Designing an antibody Fv against ribosome-binding factor A

This site on ribosome-binding factor A from Myxococcota poses a problem of mixed chemistry. Acidic and basic side chains lie among hydrophobic patches and exposed loop backbone, so a binder must match charges, cover nonpolar surface and supply hydrogen bonds at once.

Target sequence: MADVKRSTRVAESLREELASLVSLELGDPRLVGVIIARVDLTDDLRFAKIYIRIMQTTVTEEDQKRALEGLARASGFLRREVTTRLSLRAAPELRFLYDAGQDARQRVEELLHEIDTDQKKKK

Starting Fv: VH: DVQLKQSGPGLVQPSQSLSITCTVSGFLNDKFLLHWVRQSPGKGLEWLGVILGRDRTYYNAAFISRLTISKDNSKSQVFFKMNSLQANDTGIYYCGRWDLDDIHMYWGQGTSVTVSS VL: DIQMTQTTSSLSASLGDRVTISCRASQDIYELLNWYQQKPDGTVKLLIYYADELASGVPSRFSGSGSGTDYSLTISNLEQEDIATYFCQQVFKKQNTFGGGTKLEIK

Folding the sequences together gives this model.
Amino acid sequence: MADVKRSTRVAESLREELASLVSLELGDPRLVGVIIARVDLTDDLRFAKIYIRIMQTTVTEEDQKRALEGLARASGFLRREVTTRLSLRAAPELRFLYDAGQDARQRVEELLHEIDTDQKKKK
Amino acid sequence: DVQLKQSGPGLVQPSQSLSITCTVSGFLNDKFLLHWVRQSPGKGLEWLGVILGRDRTYYNAAFISRLTISKDNSKSQVFFKMNSLQANDTGIYYCGRWDLDDIHMYWGQGTSVTVSS
Amino acid sequence: DIQMTQTTSSLSASLGDRVTISCRASQDIYELLNWYQQKPDGTVKLLIYYADELASGVPSRFSGSGSGTDYSLTISNLEQEDIATYFCQQVFKKQNTFGGGTKLEIK
Repeated sequence: MADVKRSTRVAESLREELASLVSLELGDPRLVGVIIARVDLTDDLRFAKIYIRIMQTTVTEEDQKRALEGLARASGFLRREVTTRLSLRAAPELRFLYDAGQDARQRVEELLHEIDTDQKKKK
Repeated sequence: DVQLKQSGPGLVQPSQSLSITCTVSGFLNDKFLLHWVRQSPGKGLEWLGVILGRDRTYYNAAFISRLTISKDNSKSQVFFKMNSLQANDTGIYYCGRWDLDDIHMYWGQGTSVTVSS
Repeated sequence: DIQMTQTTSSLSASLGDRVTISCRASQDIYELLNWYQQKPDGTVKLLIYYADELASGVPSRFSGSGSGTDYSLTISNLEQEDIATYFCQQVFKKQNTFGGGTKLEIK
């Protein structure tokens, strides 16, 4: 297969749009510092697992629960916006999960530059 | 019980800078969001910006060119500095701490600021 | 920016009354709305977050409701200490905006 699957391409676009919405547009204090680390999207594009991290020195289970609750409350908006921005026929269901693996630490460091760039563009 | 105490001058001349220090009871960590809000007769309540852990800041776009928020965790202090004040900057300036653990917002007593002509 | 409108700027009621204060957003804010109480001495505290969640330490006679663009704060069994100005705030967008406030007075 010479090209990336459609679901994989859409998943990366979804990650980028969710990251932009969470870091630049949403004002809920529970979402400050939340990083969209990875998206797993089904081949039919109807269900997405959204893995998050929190940019914070120490992250407890209570911190994880709080961030996930904030995302759940915003999920209707997030589904609507990503559907519109990506021109999807139907909104995927979004399930937010905390990314607890060793790879998550490396991914957070790689994404820090992206967030700093977005904040600098606003200045 | 969380308390925020504000200090700073009440009278500022046009084009001068405003500096306010907000002292928070206890210590500061990554779980507290420190906001600044002002209240003016013409515009009501306006959110000005926030500082959080690792000194990341977000500002209201209308103020970003002249506003700096910083903090010193060892002193439990948050600093507000706004440059180039004009008459329409007259108002009451509040600091606020949003606690992620307790889901509560604690407000300082406010600092009344008058920009004289 | 999202405009938050509290059309009633001042409201008078009697002790024991049930009072409702309205807040309207210029667009859907997905229930991401807070209510604050500002006492006459200028002190401010959070009453309700996310449209209907009661903040810690706030009496149960306060409640919030609404969805879409239309929200309300209700005070049942009004007490003297409830003399204050009440503000709504949307926290949907980074540029948080406040309503103009509703001043509550006792007859």

Every structure here is predicted, and every binding verdict is computed from those structures rather than measured. Binder residues carry HC (heavy chain) or LC (light chain) and are numbered sequentially along each chain; residues without a prefix belong to the target. Each candidate is compared with the parent sequence, the best design so far, and its substitutions carry forward only if it improves on that parent.

Q: Is the interaction with the target likely to be reinforced by HC D101->E / LC D28->E?

A: No, it is likely to be badly undermined. In the parent, HC D101 in CDR-H3 forms a salt bridge with R66 while lying near the like-charged D63, and LC D28 in CDR-L1 has no steady contact. A longer acid might upset that balance of charges, but the candidate yields no reliable bound structure to check.

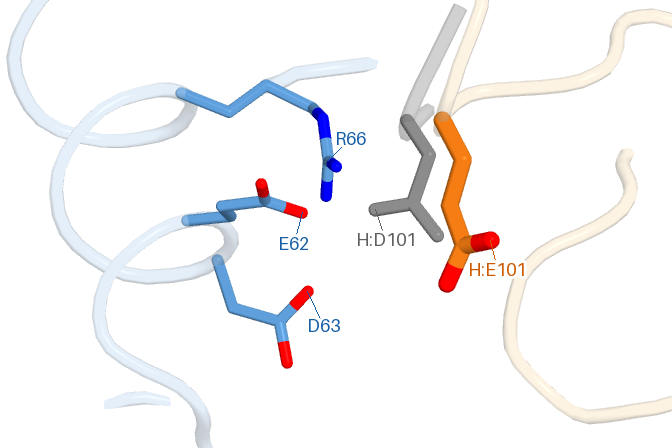
HC D101->E near target E62, D63 and R66, with the old side chain gray, the new one orange and target residues blue. Each close-up shows one of several predicted models, with close polar atoms joined by dashes; the text goes by what most predictions agree on, which may be fewer bonds.

Q: How would LC V91->I / LC K93->R change the binder's engagement with the target?

A: It greatly strengthens predicted engagement. Both positions lie in CDR-L3. LC I91 keeps a backbone hydrogen bond to D28, loses the one to G27 and newly packs against P29. LC R93 retains the salt bridge to E25 and reaches F77. Elsewhere, HC Y58 gains a hydrogen bond to the S23 backbone. The larger side chains plausibly cover the nonpolar surface better, and the pair enters the parent sequence.

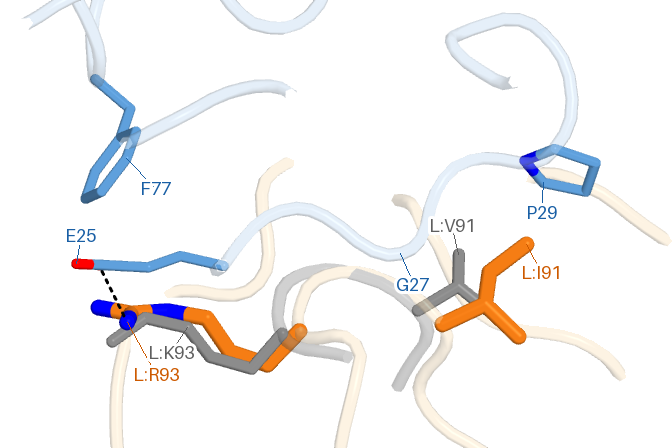
LC V91->I / LC K93->R with target E25, G27, P29 and F77.

Q: Suppose someone swaps in HC R56->K / LC E53->N. Is that an upgrade for binding?

A: Yes, a predicted upgrade, and both substitutions are kept. HC 56 in CDR-H2 gives up its packing against M55, while LC 53 in CDR-L2 has no steady contact before or after. The contacts do not explain the gain.

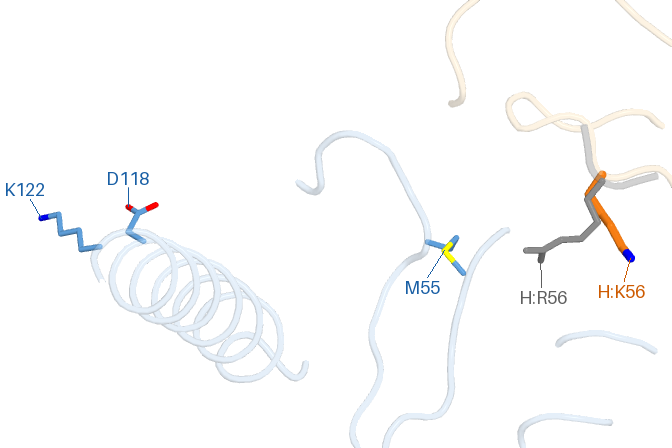
HC R56->K with target M55, D118 and K122.

Q: What's the effect of HC W98->F / LC L32->N on binding?

A: Neutral, as modelled, so the parent stands. The smaller ring at HC 98 in CDR-H3 still rests on P29. LC 32 in CDR-L1 goes from packing against D28 and R73 to grazing them, while LC Y50 gains packing and a hydrogen bond with D28, perhaps compensating.

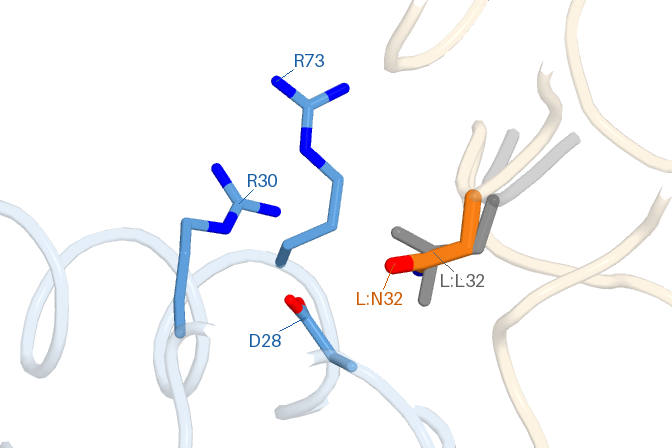
LC L32->N with target D28, R30 and R73.

Q: Is the interaction likely to be reinforced by LC L32->F / LC F92->A?

A: No, it is likely to be severely undermined, and no dependable complex emerges. LC F92 in CDR-L3 ordinarily covers L26 and F77, which alanine is too small to do. A ring at LC 32 may also crowd D28 and R73. Either could be responsible.

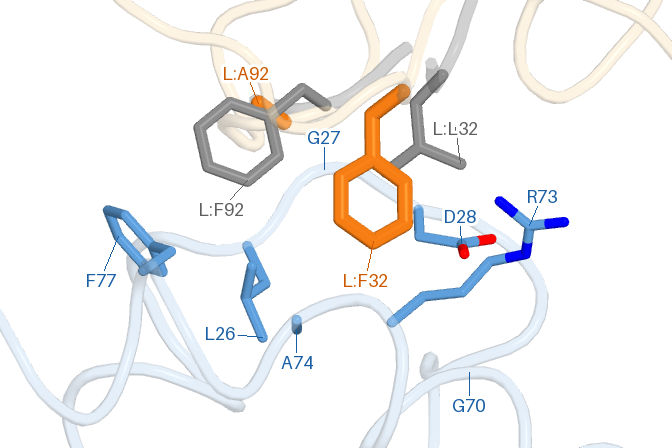
LC L32->F / LC F92->A with target L26, D28, R73 and F77.

Q: How would HC R54->A / LC L32->N change engagement?

A: It leaves predicted engagement about the same, and neither substitution is kept. Shortening HC 54 in CDR-H2 removes its contact with M55, which therefore seems dispensable here. LC N32 again only brushes the target, and LC Y50 again picks up D28.

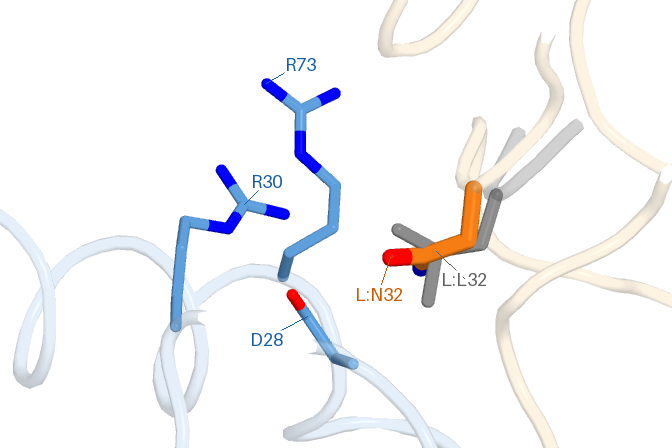
LC L32->N beside target D28, R30 and R73.

Q: Would swapping in LC Y50->Q / LC I91->A be an upgrade?

A: No, a predicted downgrade. LC Y50 in CDR-L2 packs against R30, which glutamine only skims. LC A91 keeps the backbone bond to D28 but no longer reaches P29. The lost packing is the likely cost.

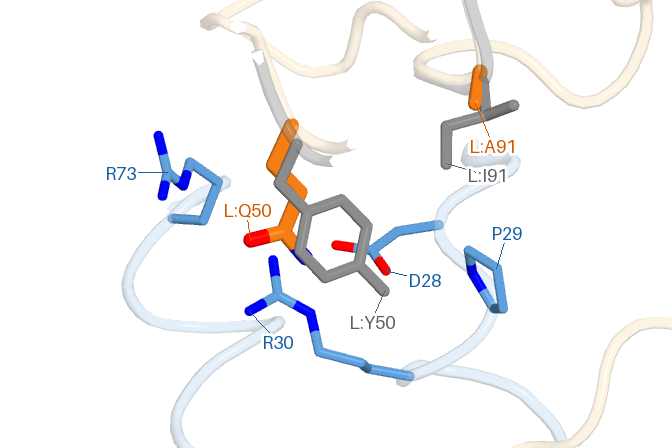
LC Y50->Q / LC I91->A with target D28, P29, R30 and R73.

Q: What's the effect of LC E31->Y / LC Y50->A on binding?

A: Strongly negative in the prediction. The pair removes both the CDR-L1 acid that forms a salt bridge with R73 and the ring that lies against R30. The model cannot place this candidate with confidence, so the explanation rests on the parent's contacts.

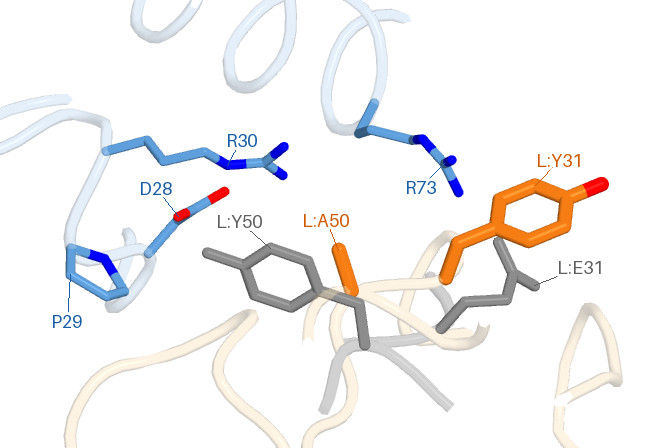
LC E31->Y / LC Y50->A with target D28, R30 and R73.

Q: Is HC K31->N / HC L52->I likely to reinforce the interaction?

A: No, it is likely to undermine it greatly. HC 31 in CDR-H1 loses its salt bridge to D63, and neighboring HC D30 loses its hydrogen bonds to T57. In CDR-H2, HC I52 fails to keep leucine's contact with V32, perhaps because it branches closer to the backbone.

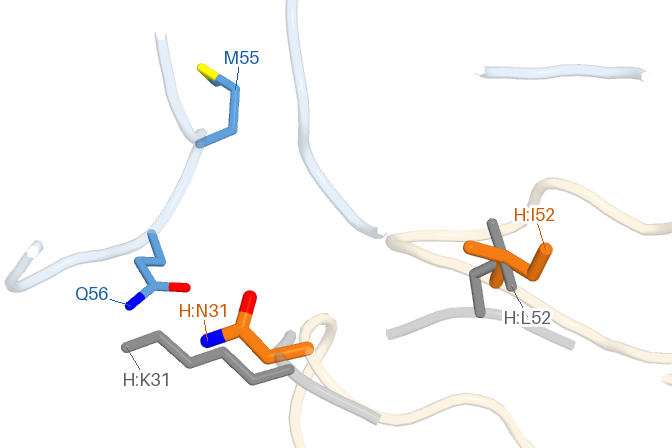
HC K31->N / HC L52->I near target M55 and Q56, with the old binder laid onto the new pose.

Q: How would HC L52->R / LC Y30->D change engagement?

A: It sharply weakens predicted engagement, despite new polar contacts. HC R52 hydrogen-bonds to Q56 and the V32 backbone, and LC D30 in CDR-L1 forms a salt bridge with R73. However, tyrosine's packing on F77 and hydrogen bond to R80 disappear, as does the HC Y58 bond to S23. The new charges may not repay the cost of shedding their water.

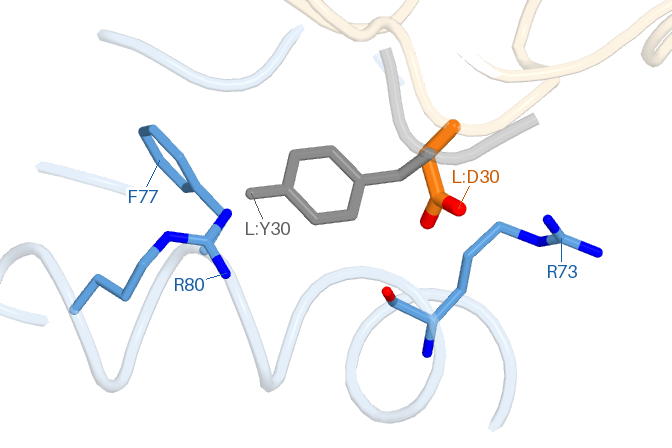
LC Y30->D with target R73, F77 and R80.

Q: Suppose HC L33->K / HC Y58->F goes in. Is that an upgrade?

A: No, a large predicted downgrade. HC L33 in CDR-H1 spans P29 and V32, whereas lysine holds only V32 and brings a charge to a nonpolar patch. HC F58 in CDR-H2 lacks the hydroxyl that bonds to the S23 backbone. Both losses may contribute.

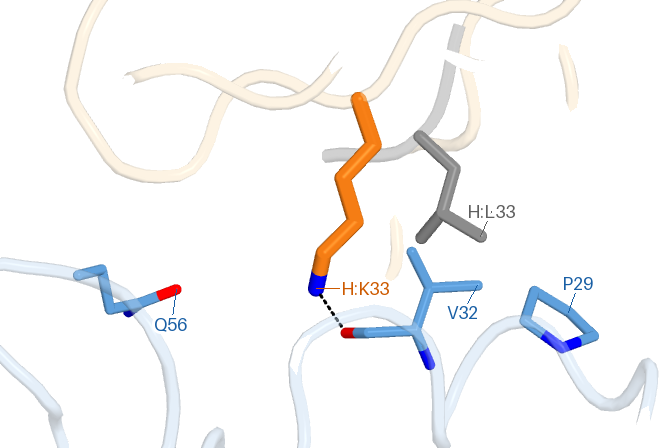
HC L33->K with target P29, V32 and Q56, with the old binder laid onto the new pose.

Q: What's the effect of HC D30->N / LC Y50->N?

A: Negative, and by a wide computed margin. HC N30 in CDR-H1 loses the hydrogen bonds to the T57 side chain and backbone, and HC K31 loses its salt bridge to D63. LC N50 scarcely meets R30. The amide may be a poorer partner for T57 than the carboxylate is.

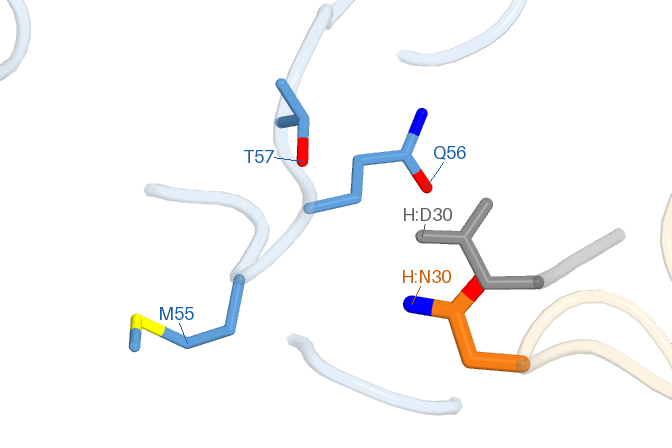
HC D30->N with target M55, Q56 and T57.

Q: Is the interaction likely to be reinforced by HC D30->E / LC L32->N?

A: Yes, it is likely reinforced, and this becomes the parent sequence. HC E30 keeps both hydrogen bonds to T57, and its longer chain adds packing against Q56 and T57. LC N32 loosens its own contacts as LC Y50 bonds to D28. Its two earlier neutral pairings point toward glutamate as the source of the gain, though neither substitution is tested alone.

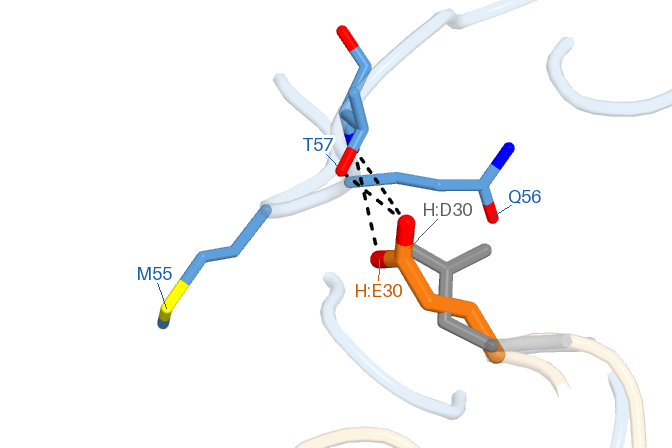
HC D30->E with target M55, Q56 and T57.

Q: How would LC E31->Y / LC Y50->F change engagement?

A: It weakens modelled engagement greatly. LC Y31 packs against R73 but cannot form the salt bridge. LC F50 still lies on R30 but loses both the packing and the hydrogen bond with D28. Rings alone apparently cannot replace these polar contacts.

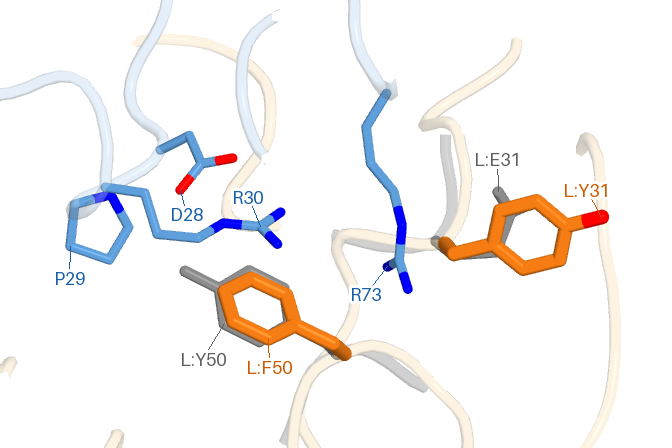
LC E31->Y / LC Y50->F with target D28, R30 and R73.

The best design carries HC D30->E / HC R56->K / LC L32->N / LC E53->N / LC V91->I / LC K93->R. Its interface is modelled with confidence, and its predicted binding is far better than that of the starting Fv.

Final Fv: VH: DVQLKQSGPGLVQPSQSLSITCTVSGFLNEKFLLHWVRQSPGKGLEWLGVILGRDKTYYNAAFISRLTISKDNSKSQVFFKMNSLQANDTGIYYCGRWDLDDIHMYWGQGTSVTVSS VL: DIQMTQTTSSLSASLGDRVTISCRASQDIYENLNWYQQKPDGTVKLLIYYADNLASGVPSRFSGSGSGTDYSLTISNLEQEDIATYFCQQIFRKQNTFGGGTKLEIK

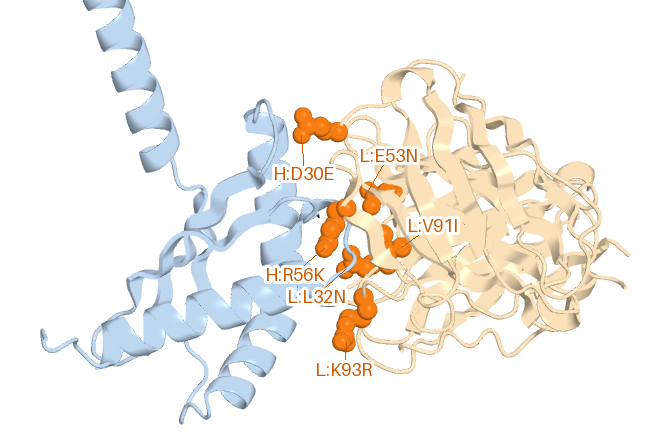
The whole final complex, with the target pale blue, the binder pale orange and side chains that differ from the start as orange spheres.

Because substitutions come in pairs, preferences at single positions are inferences. The predictions favor a CDR-L3 that hydrogen-bonds along the target backbone from S23 to D28, with LC I91 on P29, aromatic LC F92 over L26 and F77, basic LC R93 at E25 and LC K94 bonding to the backbone. They favor leucines at HC 33 and HC 52 against V32, and tyrosines at LC 30 for F77, LC 50 for D28 and R30, and HC 58 for S23. Around these, they favor HC E30 at T57, HC K31 opposite D63, HC D101 opposite R66 and LC E31 opposite R73.

HC 54, HC 98 and LC 32 appear to tolerate the smaller side chains tried. The predictions disfavor shrinking LC 91 or LC 92, putting charges on the P29 and V32 patch, stripping the hydroxyls from the contacting tyrosines, lengthening HC D101 and neutralizing the charged anchors.